# Design review: a nanobody against a LysR family transcriptional regulator

Target, a bacterial LysR family transcriptional regulator or possibly one domain of it: MYSRQIEVFVKVVEQKSFSKAAEELFISSTAIMKQINSLEDQVGVTLLNRSNKGVSLTPAGKSFYEDAKEIIKLSNQAIQRAKNIMSG

Starting nanobody (VHH): QVQLQESGGGSVQAGGSLKLSCAASGRDLVIADMGWFRQAPGQDREFVATISLAGTTKYADSVKGRFTISRDNAKNTGYLQMNSLKPEDTAVYYCAASLYIGDREEDDYEYWGQGTQVTVSS

Residues are numbered sequentially along each chain, without an antibody numbering scheme. All structures here are computed, and the effects on binding are estimates that no experiment has checked.

The site spans the target's Lys16 loop, the strand from Gly54 to Leu57, and a helix bearing Pro59, Lys62 and Tyr65. The nanobody's CDR1 and CDR2 reach the helix, while CDR3 lies between the loop and the strand. The starting design is the first lead.

## The helix face and the Lys16 loop

Trial 1 combines L53W and I101V. The binder's Leu53, in CDR2, rests against target Tyr65. Its Ile101, in CDR3, touches target Lys16 and Val55 and forms a backbone hydrogen bond with the latter. The variant is a poorer predicted binder than the current lead and has no reliable pose. Tryptophan may crowd the helix, or valine may leave a gap, but the two effects cannot be separated.

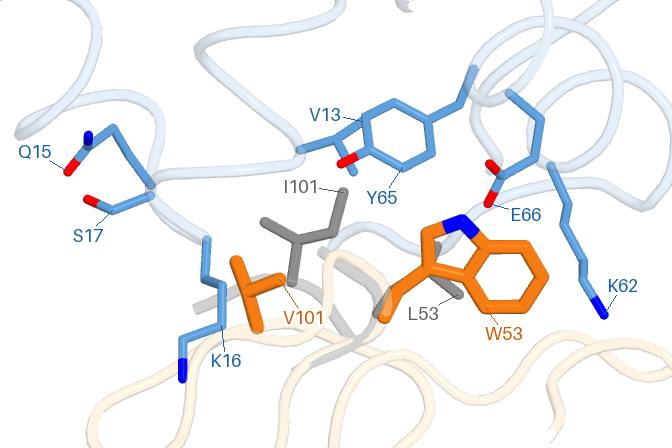
I101V and L53W laid onto the earlier pose near target Lys16 and Tyr65, with old side chains in gray, new ones in orange and target residues in blue. Dashes in these pictures mark polar contacts in a single prediction; the text counts only contacts that most of the models share.

Trial 2 pairs V30D with I101L, again changing the residue beside target Lys16 and Val55. The binder's Val30, in CDR1, sits against target Leu57, Pro59 and Lys62. Predicted binding is reduced, and the model finds no convincing placement. Aspartate could be costly on this largely nonpolar patch, and leucine's different branching could also fit poorly.

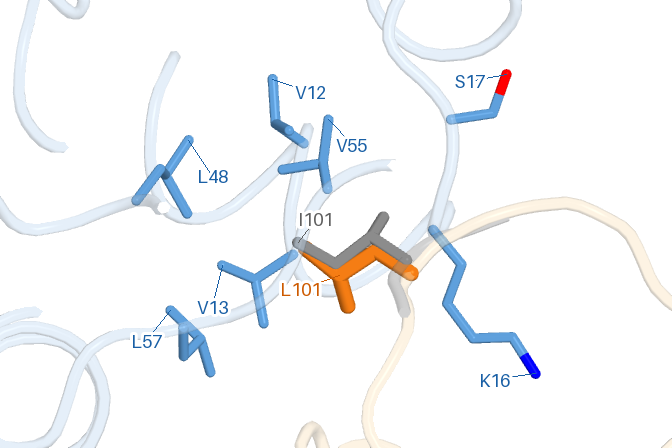
I101L among target Val12, Lys16, Val55 and Leu57.

Trial 3 introduces A32I and D103F. The binder's Ala32 has no consistent contact, while Asp103 makes a backbone hydrogen bond to target Lys16 and a salt bridge to Lys20. The pair is predicted to strengthen binding and is carried forward. Ile32 now reaches target Lys16 and Leu57, and Phe103 has no settled partner in this model. Ile101 gains side-chain contact with target Val12 and Phe18 and loses it with Val55. Added nonpolar packing may outweigh the lost salt bridge, though neither mutation is tested alone.

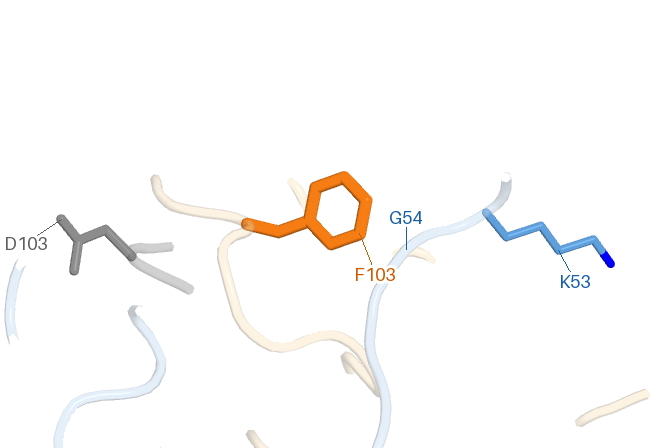
D103F with target Lys53 and Gly54, the old binder laid onto the new pose.

Trial 4 makes D33K and L53K. The binder's Asp33 forms a salt bridge with target Lys16, and Leu53 meets Tyr65. These mutations are predicted to destabilize the complex severely, and no dependable pose emerges. Lysine at 33 would replace attraction with repulsion, while lysine at 53 would put a charge where a hydrophobic contact sits.

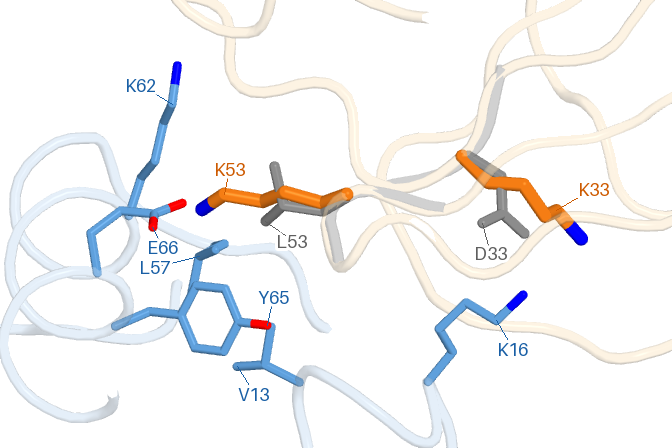
L53K and D33K laid onto the earlier pose, with target Lys16, Lys62 and Tyr65.

Trial 5 tests L29I in CDR1 and D107R in CDR3, where neither original residue touches the target consistently. Predicted binding is improved, and the variant becomes the current lead. The new side chains also lack lasting contacts at this stage, so the contacts do not explain the gain.

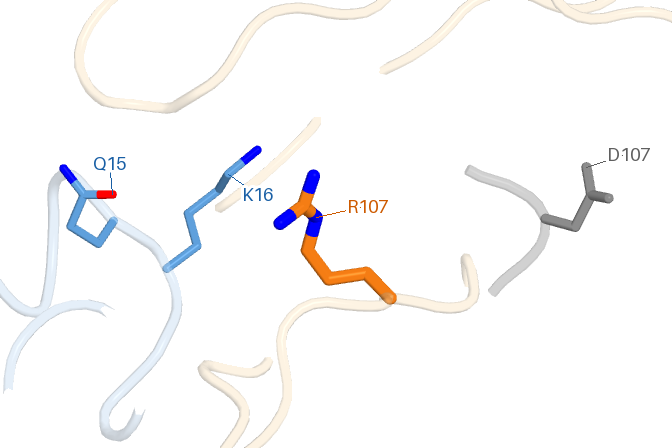
D107R with target Gln15 and Lys16, the old binder laid onto the new pose.

Trial 6 applies D33E and L53P to the binder's partners for target Lys16 and Tyr65. The result is a much poorer predicted binder, with uncertain placement. Glutamate keeps the charge but may be too long for the salt bridge. Proline could distort CDR2, however, so glutamate itself cannot be judged.

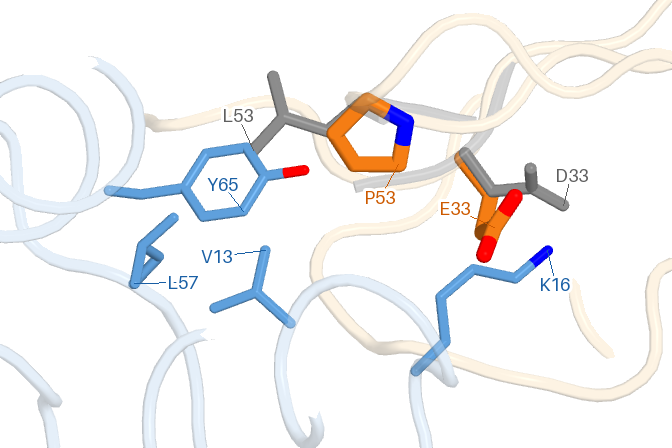
L53P and D33E laid onto the earlier pose, with target Lys16 and Tyr65.

Trial 7 combines V30M and D33W. In the current lead, Val30 touches target Leu57 and Lys62, and Asp33 still pairs with Lys16. Predicted binding is sharply reduced, and the pose is unresolved. Tryptophan removes the negative charge, and either larger side chain might crowd the interface.

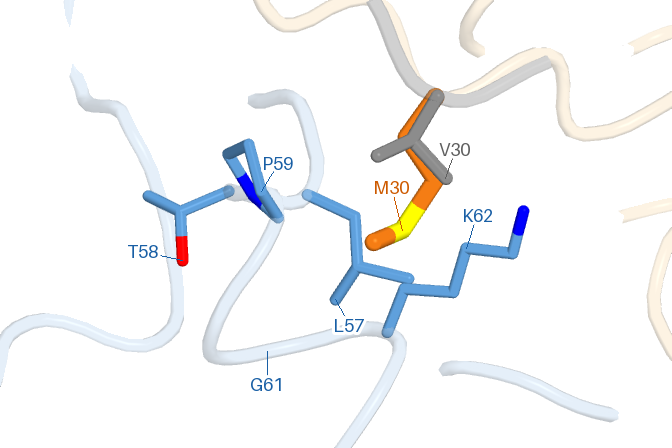
V30M laid onto the earlier pose beside target Leu57, Pro59 and Lys62.

## CDR3 between the loop and the strand

Trial 8 makes the single mutation E105G. The binder's Glu105 only grazes target Ser17. The change is predicted to stabilize the complex and joins the current lead. Gly105 lightly brushes target Lys16, Ser17, Ser19 and Lys20, while the neighboring binder residue, Glu106, gains a salt bridge to Lys20. Glycine's flexibility probably lets CDR3 settle so that a better-placed acid reaches the lysine.

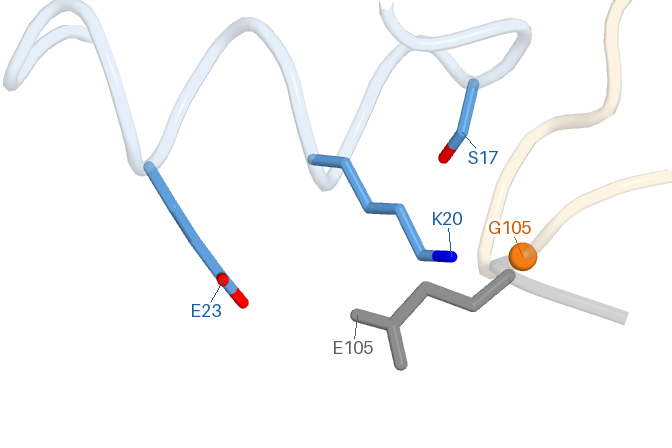
E105G near target Ser17, Lys20 and Glu23.

Trial 9 pairs L99N with Y100L. The binder's Leu99 skims target Val55, Ser56 and Leu57, and Tyr100 lies along Lys53, Gly54 and Ser56. The pair is predicted to weaken binding greatly. Asn99 keeps the same faint contacts, but Leu100 retains only Gly54. Losing the broad ring against the strand is a plausible cause, although a polar residue at 99 could also unsettle CDR3.

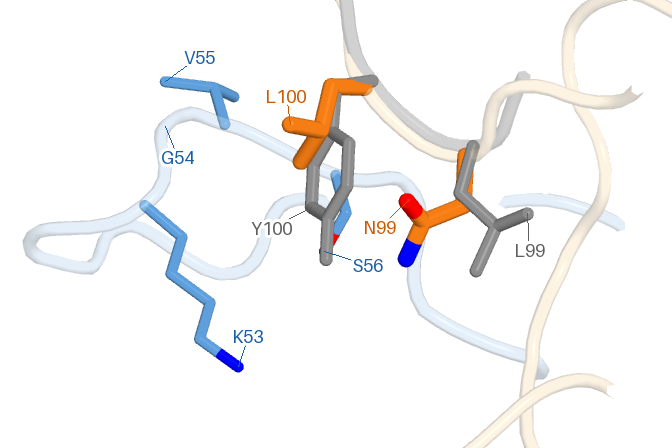
Y100L and L99N beside target Lys53, Gly54, Val55 and Ser56.

Trial 10 makes Y100H and I101V. Tyr100 covers the same stretch of target, and Ile101 now nestles among target Val12, Lys16, Ser17 and Phe18. The variant is a far poorer predicted binder. His100 keeps tyrosine's contacts and adds Val55. Val101 keeps the backbone bond to Val55 but no longer reaches Val12. The smaller, more polar ring or the shortened aliphatic side chain may pack less well.

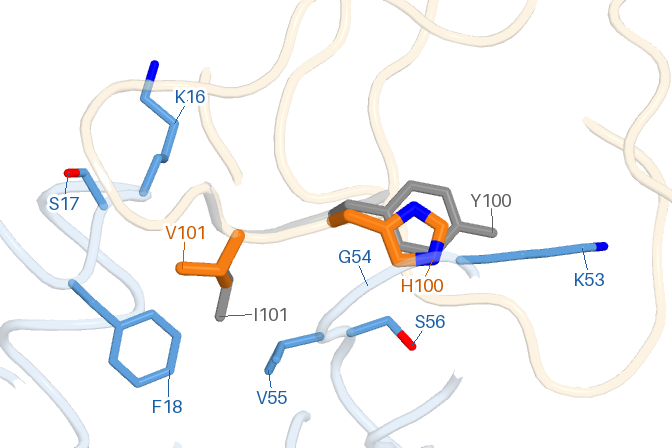
I101V and Y100H with target Lys16, Phe18 and the Lys53 to Ser56 segment.

Trial 11 tests G102R alone. The binder's Gly102 forms backbone hydrogen bonds with target Lys16 and Phe18. Predicted binding is reduced. Those bonds survive, but binder Arg104 loses its hydrogen bond to target Ser19, and Glu106 loses the packing and salt bridge it makes with Lys16 in the current lead. Binder Arg107 also comes close to the like-charged Lys16. A side chain at 102 appears to rearrange the rest of CDR3.

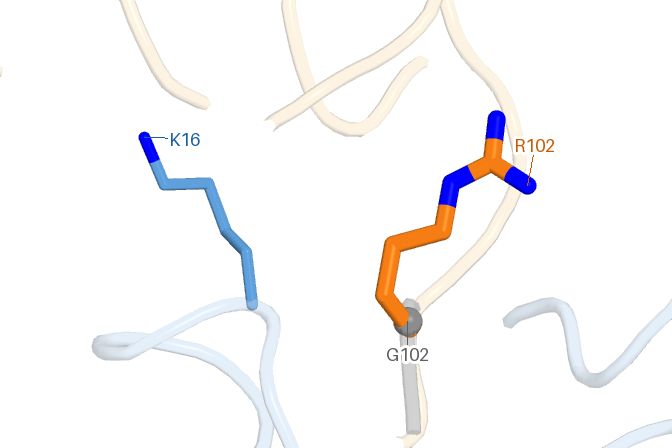
G102R next to target Lys16.

Trial 12 introduces Y100F and R104F. Tyr100 lies against target Lys53, Gly54 and Ser56, and Arg104 has a backbone hydrogen bond with Ser19. Predicted binding is essentially unchanged, and the current lead stays. Phe100 preserves tyrosine's contacts, while Phe104 only brushes target Ser17 and Ser19. The tyrosine hydroxyl seems dispensable, unless the two mutations offset each other.

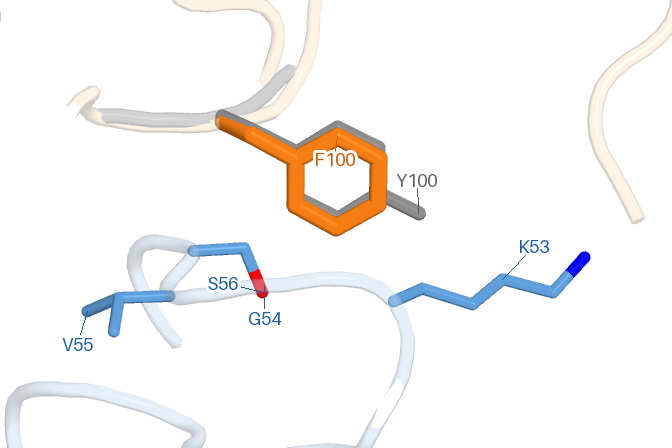
Y100F alongside target Lys53, Gly54, Val55 and Ser56.

## CDR3 and its neighbors in CDR1 and CDR2

Trial 13 combines D33H and Y100Q, changing the binder's salt bridge to target Lys16 and its ring over Lys53, Gly54 and Ser56. This is predicted to weaken binding markedly, and no credible pose remains. Losing the negative charge, the aromatic surface or both could account for it.

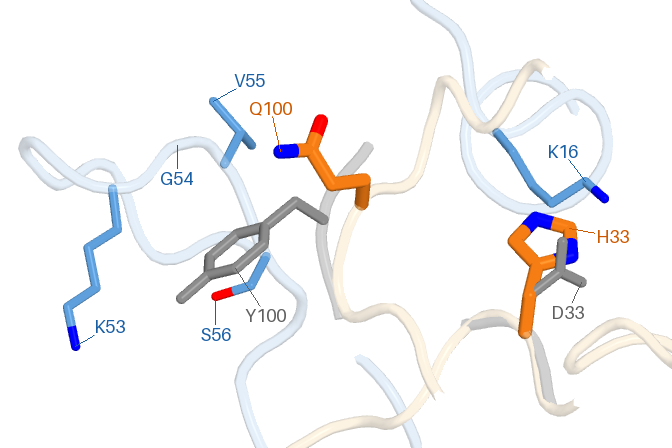
Y100Q and D33H laid onto the earlier pose, with target Lys16 and the Lys53 to Ser56 segment.

Trial 14 makes V30Y and F103Y. Val30 contacts target Leu57 and Lys62. Phe103, in the current lead, sits against target Phe18 and Val55 and hydrogen-bonds through its backbone to Ser19. Predicted binding is greatly reduced. Tyr103 keeps these interactions, whereas Tyr30 holds Lys62 but loses Leu57. That suggests a poor fit at 30, though a hydroxyl in the nonpolar surroundings of 103 could also be costly.

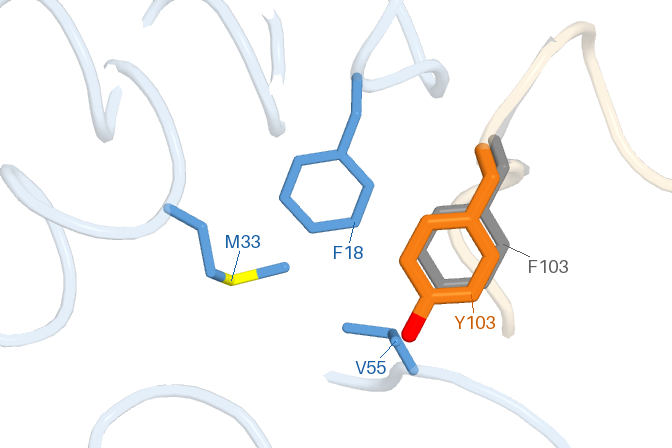
F103Y near target Phe18, Met33 and Val55.

Trial 15 pairs Y100W with G102N. Tyr100 spans target Lys53, Gly54 and Ser56, and the Gly102 backbone bonds to Lys16 and Phe18. The mutations are predicted to destabilize the complex substantially. Trp100 trades Lys53 for Val55, and Asn102 retains the backbone bonds. As with G102R, the binder's Arg104 loses target Ser19, Glu106 loses Lys16, and Arg107 approaches Lys16. The same disturbance with a neutral residue suggests that 102 needs glycine's small size or flexibility. Tryptophan may add to the loss.

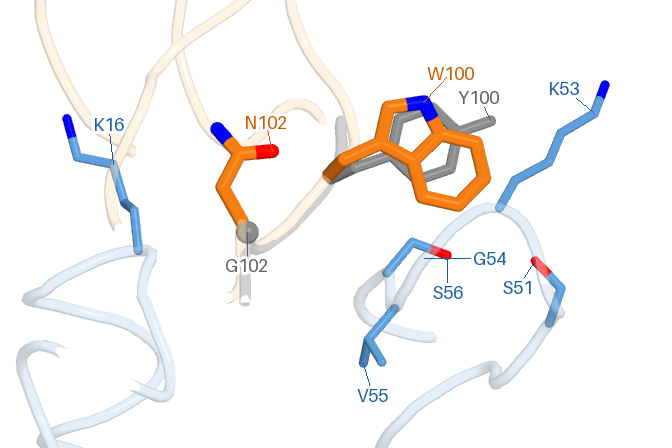
Y100W and G102N with target Lys16 and the Lys53 to Ser56 segment.

Trial 16 tests L53S and F103E. The binder's Leu53 meets target Tyr65, and Phe103 meets Phe18, Val55 and Ser19. The variant is a much poorer predicted binder and cannot be placed with confidence. Both mutations remove hydrophobic surface, which probably loosens separate parts of the interface together.

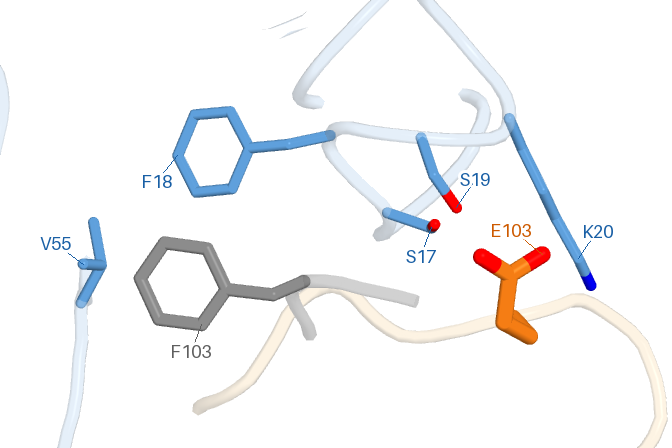
F103E laid onto the earlier pose among target Phe18, Ser19, Lys20 and Val55.

## The assembled interface

The best design is the lead from trial 8, carrying L29I, A32I, D103F, E105G and D107R. It is a far better predicted binder than the start, with moderate confidence in the modeled interface. In this model, binder Arg107 also hydrogen-bonds to the backbone of target Lys53.

Final sequence: QVQLQESGGGSVQAGGSLKLSCAASGRDIVIIDMGWFRQAPGQDREFVATISLAGTTKYADSVKGRFTISRDNAKNTGYLQMNSLKPEDTAVYYCAASLYIGFRGERDYEYWGQGTQVTVSS

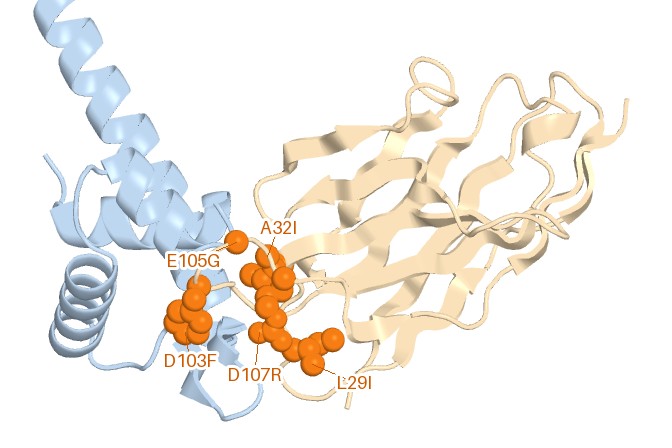
The final complex, with the target in pale blue, the binder in pale orange and side chains that differ from the start as orange spheres.

## What the target wants

The predictions favor a binder that surrounds target Lys16 with acidic and nonpolar groups. Binder Asp33 and Glu106 supply the charge, with Glu106 also reaching target Lys20, while Ile32 and Ile101 supply the packing. CDR3 adds backbone hydrogen bonds from 101 to target Val55, from 102 to Lys16 and Phe18, and from 103 to Ser19. Glycine is preferred at 102 and outperforms glutamate at 105, and these are the only preferences isolated by single mutations.

The paired trials point, less firmly, to a hydrophobic side chain at each remaining patch. They favor compact Val30 against target Leu57, Leu53 against Tyr65, tyrosine or phenylalanine at 100 along the strand, Ile101 reaching Val12, and Phe103 against Phe18 and Val55. On this evidence, avoid removing the acid at 33, adding a side chain at 102, shortening 101, or placing charged or much larger residues at 30 and 53.